# Editing a minibinder against a bacterial EcsC family protein

Target, a bacterial EcsC family protein: MKWSLFKKIRKDGSETAKGAENLNQQSEKNNSERADEIFLEKVNERRQEDPLVGAKIGAKELVGNLINGMKDSKGVHIESLISILGSLAGYACQASLRKEYIENRGLQENQVFVILEGANGSRYYFGDMINKPLAEDQMSVWSLAAGMAHHLGCSQFPDLDDIFKHVTSTVGQDSYGIPRIPEEHKPGDIPYEYVANLWPMFLRTAERYCASPLEWPVMGGMALQEVIQWGKDVLNPQLALSIAMECAIPMAKADIKIKLEV

Starting minibinder: DRRGYRDEDGRGRYQVGDTIERELKKPIALLLPDDLEDSDDPEEVREYGRELLAAAQHRARRMNAPDNEFLQSLMKKARKILS

Modelled complex:
Amino acid sequence: MKWSLFKKIRKDGSETAKGAENLNQQSEKNNSERADEIFLEKVNERRQEDPLVGAKIGAKELVGNLINGMKDSKGVHIESLISILGSLAGYACQASLRKEYIENRGLQENQVFVILEGANGSRYYFGDMINKPLAEDQMSVWSLAAGMAHHLGCSQFPDLDDIFKHVTSTVGQDSYGIPRIPEEHKPGDIPYEYVANLWPMFLRTAERYCASPLEWPVMGGMALQEVIQWGKDVLNPQLALSIAMECAIPMAKADIKIKLEV
Amino acid sequence: DRRGYRDEDGRGRYQVGDTIERELKKPIALLLPDDLEDSDDPEEVREYGRELLAAAQHRARRMNAPDNEFLQSLMKKARKILS
Repeated sequence: MKWSLFKKIRKDGSETAKGAENLNQQSEKNNSERADEIFLEKVNERRQEDPLVGAKIGAKELVGNLINGMKDSKGVHIESLISILGSLAGYACQASLRKEYIENRGLQENQVFVILEGANGSRYYFGDMINKPLAEDQMSVWSLAAGMAHHLGCSQFPDLDDIFKHVTSTVGQDSYGIPRIPEEHKPGDIPYEYVANLWPMFLRTAERYCASPLEWPVMGGMALQEVIQWGKDVLNPQLALSIAMECAIPMAKADIKIKLEV
Repeated sequence: DRRGYRDEDGRGRYQVGDTIERELKKPIALLLPDDLEDSDDPEEVREYGRELLAAAQHRARRMNAPDNEFLQSLMKKARKILS
């Protein structure tokens, strides 16, 4: 996958303008900033009637941008798109708690997470606080994705406890974060690579539209809903849900080195 | 209306069709209900026009779609309201 396409498209990009054209481009930049301000003010106004409107807009923008960056003459590989969104939504559970409780409120890392070290020296972030936005809350990643699958007529769901047990059993092993996906449905890359390369894009969208860091997993779950519904005729919703949670659960708990944008 | 298939390598694919068009329209619909255009209050109509222009410009930039026909039509509509 060409990660540079997502960096170029998703940056609040400002290519440096030349000499005499600077005045015209500065005027266009000022008009663009006013349009952004008006749009975001309207988002804030609508929150009074729809508290999650920011997460909804963010989810749609995220999906649209991923589809645009991933498409080729053959279209979009749905399993890869589900894997990307599952990985990002899962990681958002950890990142949102770190932003809200550690960075904003000054809690210690061990007050928010149960910290584990694997035999290879890797770190993992477990605990009830992560599991709430991941799988237990009414608007958790699991509940949102499974709710869409149910809406589409799915009556058999993945065994979520089995996925949690599998992930725990791989702590400290090279197999951690490798989703158990049938060969014919294998995504284009592993969840670590998706999060490491695409988290900056997710975060920019989330920070722009979400009311707080606690909405970041919700935005990810809503993006999963869009793609499960969109791809239902190509990828069975039960399998889409399994792929999403096989990616989300290990990424919620992993210590991931995010790659710098250029 | 079937948009999914398996390619020559056996991988499932979904043709992108008008998916980008839908993703451009939906955020605007969440913010700007249709019925504001028909208000009897001229200031409400002008405010709707300003918001519609801003939304279309914002979406064109965020989705890298400056020449999109739907968004250009909304900008034209908004500018007519504001003229």

Every structure and outcome described here was computed, and none was measured in an experiment.

## Round 1: Q15E + R62V

Q15E + R62V was predicted to weaken binding greatly relative to the starting design, which remained the parent, the best design so far. Binder Gln15, in a loop, had only grazed target Lys74. Binder Arg62, on helix 2, had formed a salt bridge with target Glu61 while lying against the like-charged target Arg208. Valine cannot make that bridge, but the variant could not be placed reliably on the target, so the cause stayed uncertain.

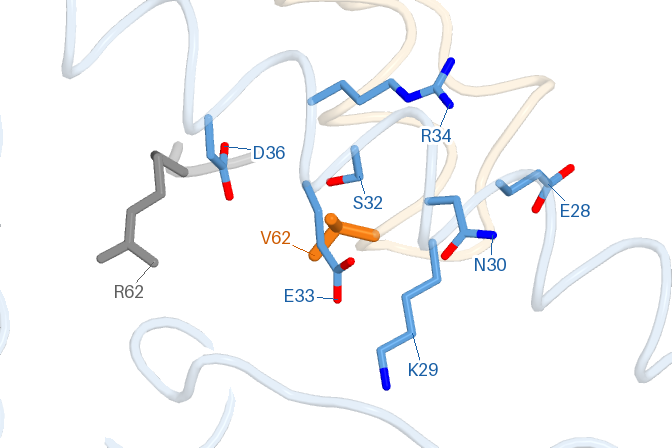
R62V, with the variant laid onto the parent's pose, showing the old side chain in gray, the new one in orange and target residues including Ser32, Glu33 and Asp36 in blue. Only one of the repeated predictions is pictured each time, with dashes for its possible hydrogen bonds; only those that persist from model to model count as bonds in the text.

## Round 2: L32R + R50K

Predicted binding weakened sharply with L32R + R50K, and both edits were dropped. In the parent, binder Leu32 had brushed target Lys42, and binder Arg50 had brushed target Ile38. An arginine at position 32 may have been repelled by the target's lysine, though there was no dependable model of the complex to support this.

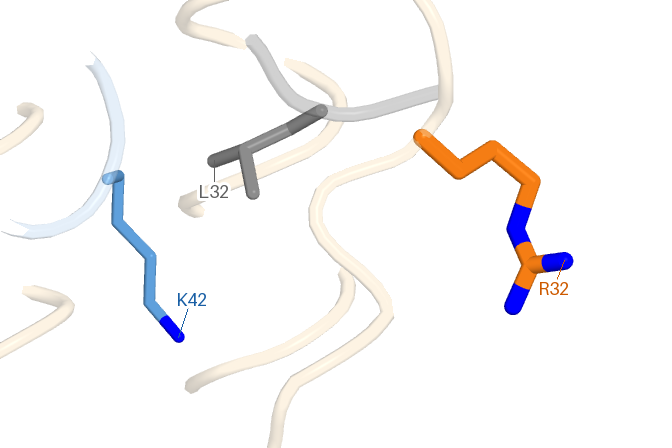
L32R beside target Lys42.

## Round 3: V16N + R59N

V16N + R59N was also predicted to weaken binding greatly, leaving the parent unchanged. Binder Val16 had rested against target Ile67 and Lys71, while binder Arg59 had lain on target Phe39 and paired with target Glu61. Short, polar asparagine is plausibly a poor cover for either hydrophobic surface. The variant's placement was too uncertain to reveal new contacts.

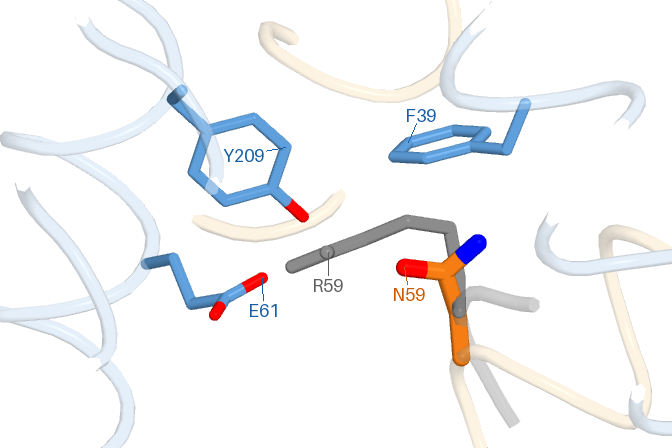
R59N with target Phe39, Glu61 and Tyr209.

## Round 4: E23Q + L32F

E23Q + L32F was predicted to strengthen binding greatly, and this variant became the parent. On helix 1, binder Glu23 had sat near another negative charge, target Glu226. Neutral glutamine removed that pairing and settled against target Lys60. In the following loop, binder Phe32 packed against target Lys42, which leucine had hardly reached.

Nearby, binder Leu30 gained contact with target Lys56, and binder Pro33 with target Arg46. Charge relief and fuller packing could both have helped, but their shares could not be separated.

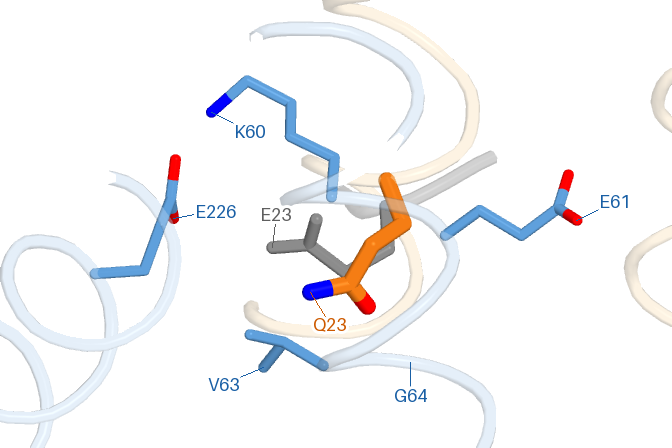
E23Q among target residues including Lys60 and Glu226.

## Round 5: F32M

On its own, F32M weakened predicted binding, so the binder kept Phe32. Methionine made only glancing contact with target Lys42, much as leucine had. A lysine has a long hydrocarbon stem below its charged tip, and a broad, rigid ring probably covered that stem better than either aliphatic side chain.

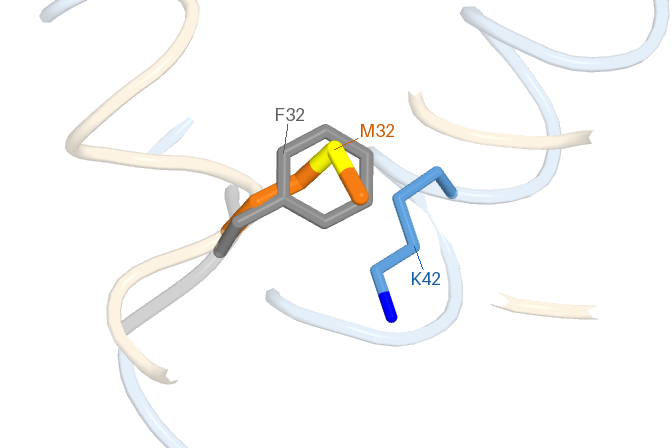
F32M next to target Lys42.

## Round 6: R6A + R22M

A large weakening of binding was predicted for R6A + R22M, and the parent stood. From strand 1, binder Arg6 had made a salt bridge with target Glu79 and a hydrogen bond to the backbone of target Val234. Alanine kept neither, and the binder adopted a different pose. Binder position 22 had no consistent target contact before or after, which made the loss of Arg6 the likelier cause.

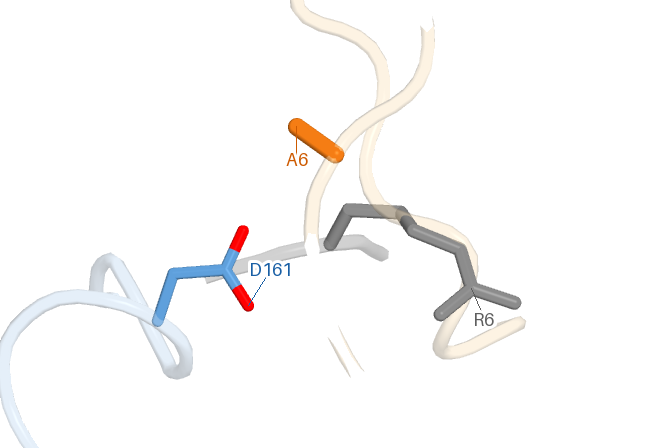
R6A, with the old binder laid onto the new pose, near target Asp161.

## Round 7: Y14E + R62L

Y14E + R62L was predicted to weaken binding severely and was set aside. On strand 2, binder Tyr14 had paired backbones with target Val76, packed against target Ile78, Trp230 and Gly231, and hydrogen-bonded to the tryptophan's backbone. Glutamate held no lasting contact, suggesting that this largely nonpolar patch suited a ring better than a charge.

Binder Leu62 touched target Glu61 but could not keep arginine's salt bridge. The pose also shifted, with binder Tyr5 losing its hydrogen bond to target Lys74 and binder Arg13 its packing against target Lys74 and His77.

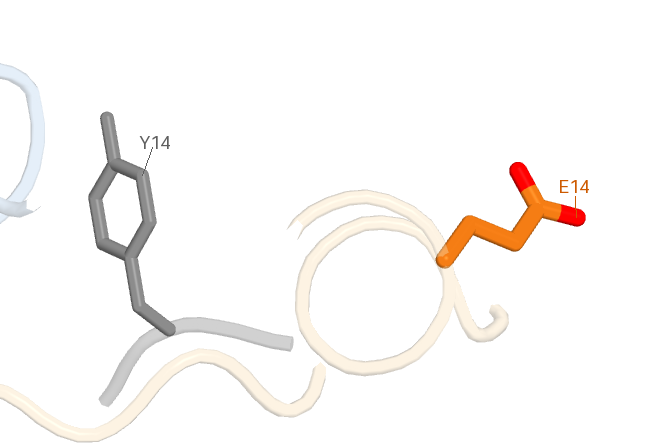
Y14E, with the old binder laid onto the new pose and no target residue close enough to draw.

## Round 8: R13Y + Y14H

R13Y + Y14H strengthened predicted binding, and both edits were carried forward. Binder Tyr13 gave up arginine's salt bridge with target Asp72, but kept the packing against target Lys74 and His77 and extended it to Val76. Binder His14 lost contact with target Gly231, preserved tyrosine's other interactions and added a hydrogen bond to target Trp230.

Target Lys74 also gained packing from binder Tyr5 and a salt bridge from binder Asp7. The benefit may have come from a closer fit of both strands, and neither edit could be credited alone.

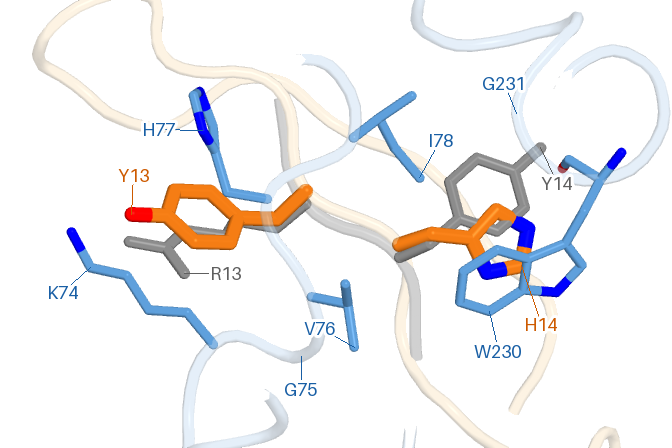
R13Y + Y14H with target residues including Lys74, Val76, His77, Ile78 and Trp230.

## Round 9: L30F + L31D

With L30F + L31D, binding was predicted to weaken greatly, and neither edit was kept. Binder Leu31 had nestled among target Phe39, Lys42, Val43, Arg46 and Ile57. Binder Leu30 had touched target Lys56 and made a backbone hydrogen bond to target Arg46. No trustworthy pose emerged for the variant. Burying a charged aspartate in a greasy pocket was the likeliest problem, although the bulkier phenylalanine may have contributed.

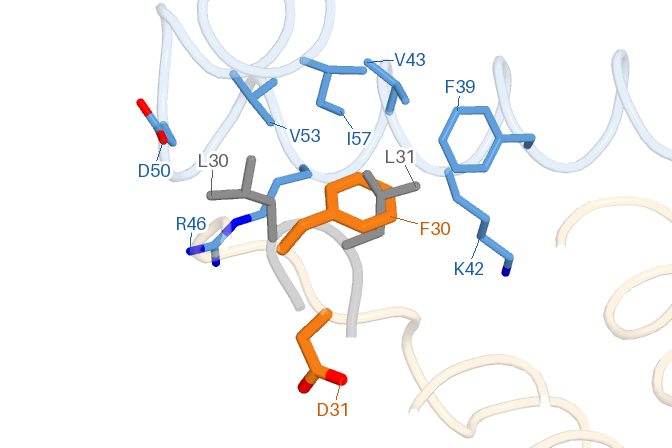
L30F + L31D with target residues including Phe39, Val43, Arg46 and Ile57.

## Round 10: R59L

The single edit R59L was predicted to strengthen binding and entered the parent. Leucine kept the contact with target Phe39 while giving up arginine's salt bridge to target Glu61 and hydrogen bond to target Tyr209. Binder Arg62 also lost its bridge to target Glu61 and gained a backbone hydrogen bond to target Asn65.

Nonpolar packing therefore seemed to matter more here than charge pairing, perhaps because an arginine must shed water to enter an interface. That reading also fit the result with asparagine in round 3.

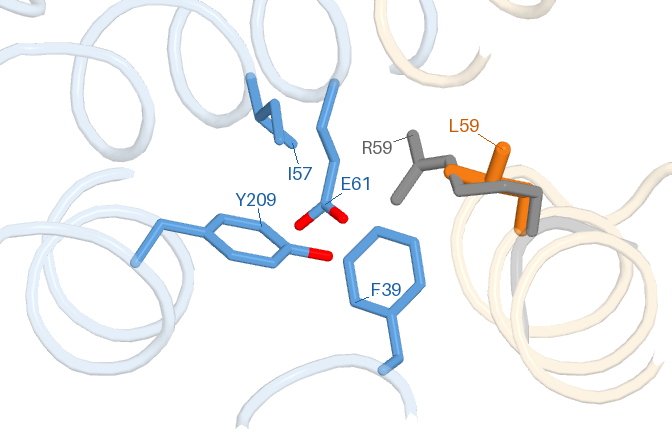
R59L with target Phe39, Ile57, Glu61 and Tyr209.

## Round 11: V16F + R61H

V16F + R61H greatly weakened predicted binding and was discarded. Binder Phe16 kept valine's contact with target Ile67, left target Lys71 and reached target Val76, Ile78, Leu81 and Trp230. However, binder His14 and Thr19 each lost a hydrogen bond to that tryptophan, as though the new ring had crowded them.

On helix 2, binder Arg61 had hydrogen-bonded to the backbone of target Ser32 and formed a salt bridge with target Asp36, whereas histidine scarcely reached either. Whichever loss mattered more, the added packing did not make up for it.

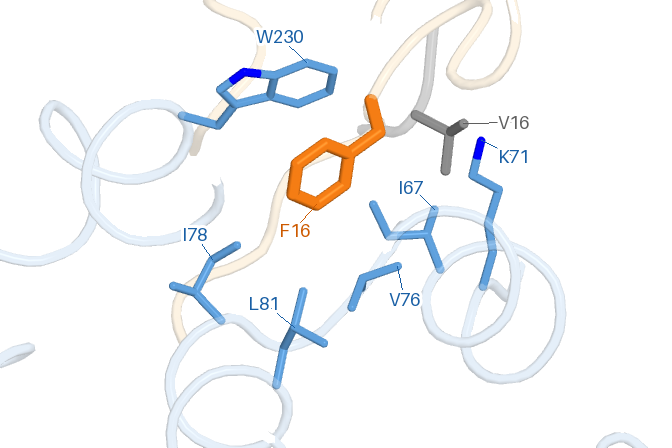
V16F among target Ile67, Lys71, Val76, Ile78, Leu81 and Trp230.

## Round 12: R11M + E51D

R11M + E51D left predicted binding about the same, so the parent was retained. Binder Met11 still lay against target His77, without arginine's hydrogen bond. The shorter binder Asp51 lost glutamate's packing and salt bridge with target Lys42 and stayed near the like-charged target Glu45. The lost interactions apparently contributed little, as is common where water competes for polar groups.

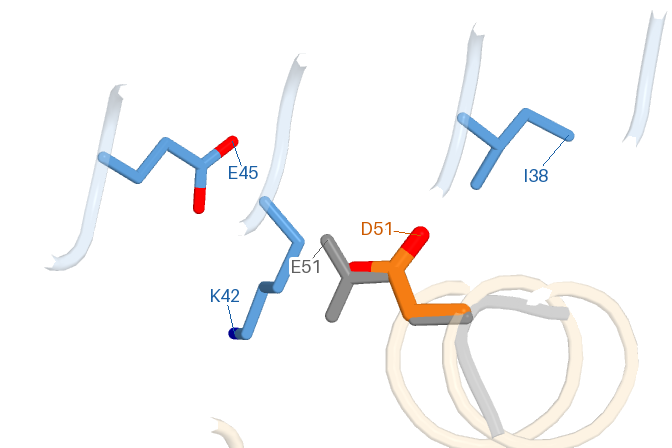
E51D with target Ile38, Lys42 and Glu45.

## Round 13: H58F

H58F alone was predicted to weaken binding greatly, and histidine stayed. Binder His58 had hydrogen-bonded to target Asp36 and Tyr209 while packing against target Phe39 and Tyr209. Phenylalanine touched all three but had no ring nitrogens to make those bonds, which probably explained the drop. Elsewhere, binder Ile20 lost contact with target Asn68, and binder Arg62 with target Glu61 and Asn65.

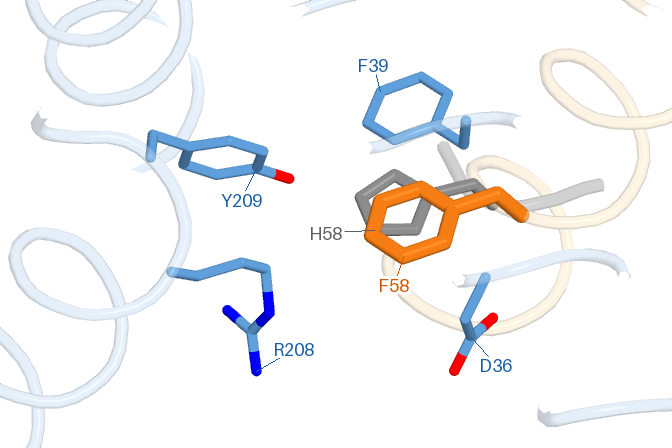
H58F with target Asp36, Phe39, Arg208 and Tyr209.

## Round 14: H14Y + Q15D

Predicted binding was essentially unchanged by H14Y + Q15D, and the pair was not adopted. Binder Tyr14 kept the backbone pairing with target Val76 and packing against target Trp230, but lacked histidine's hydrogen bonds to that tryptophan and its contact with target Ile78. Binder Asp15 lost glutamine's hydrogen bond to the backbone of target Lys74. New packing, from binder Arg6 to target Val234 and binder Val16 to target Val76, may have compensated.

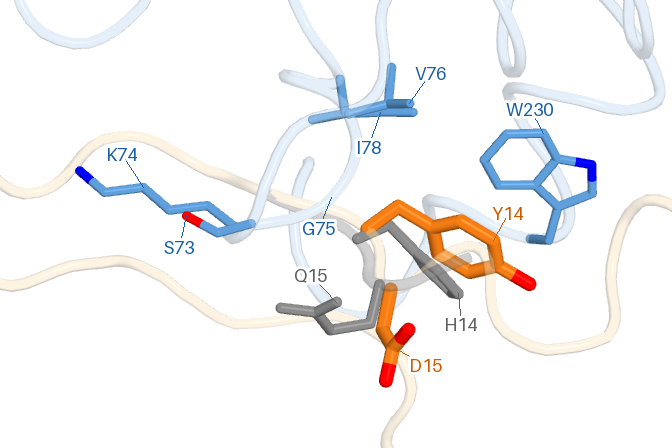
H14Y + Q15D with target residues including Lys74, Val76, Ile78 and Trp230.

## The final design

The best design overall came from round 10 and carried R13Y + Y14H + E23Q + L32F + R59L. It was predicted to bind far more strongly than the start.

Final sequence: DRRGYRDEDGRGYHQVGDTIERQLKKPIALLFPDDLEDSDDPEEVREYGRELLAAAQHLARRMNAPDNEFLQSLMKKARKILS

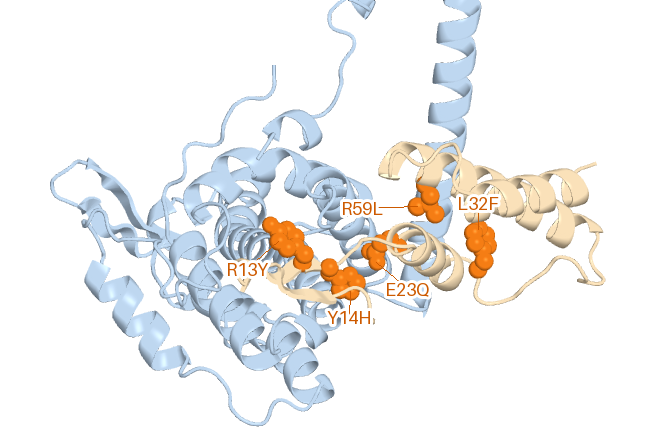
The whole final complex, with the target in pale blue, the binder in pale orange and the side chains that differ from the start as orange spheres.

## What this target wants from a binder

The predictions favored hydrophobic side chains around target Phe39 and Lys42: leucine at binder positions 31 and 59, and phenylalanine at 32. Beside these, they favored histidine at 58, able both to pack and to hydrogen-bond with target Asp36 and Tyr209. The evidence was most direct at binder positions 32, 58 and 59, which were edited singly.

Paired edits suggested the rest. Along the binder's strands, the predictions favored tyrosine at 13, histidine or tyrosine at 14, and an arginine at 6 reaching target Glu79. Elsewhere they favored a compact valine at 16, neutral glutamine at 23 near target Glu226, and arginines at 61 and 62. Binder positions 11, 15 and 51 appeared more tolerant.

The changes to avoid, by these predictions, were a negative charge at binder position 14, 23 or 31, a positive charge at 32, and swaps that traded away the hydrogen bonds at 58 for nonpolar bulk.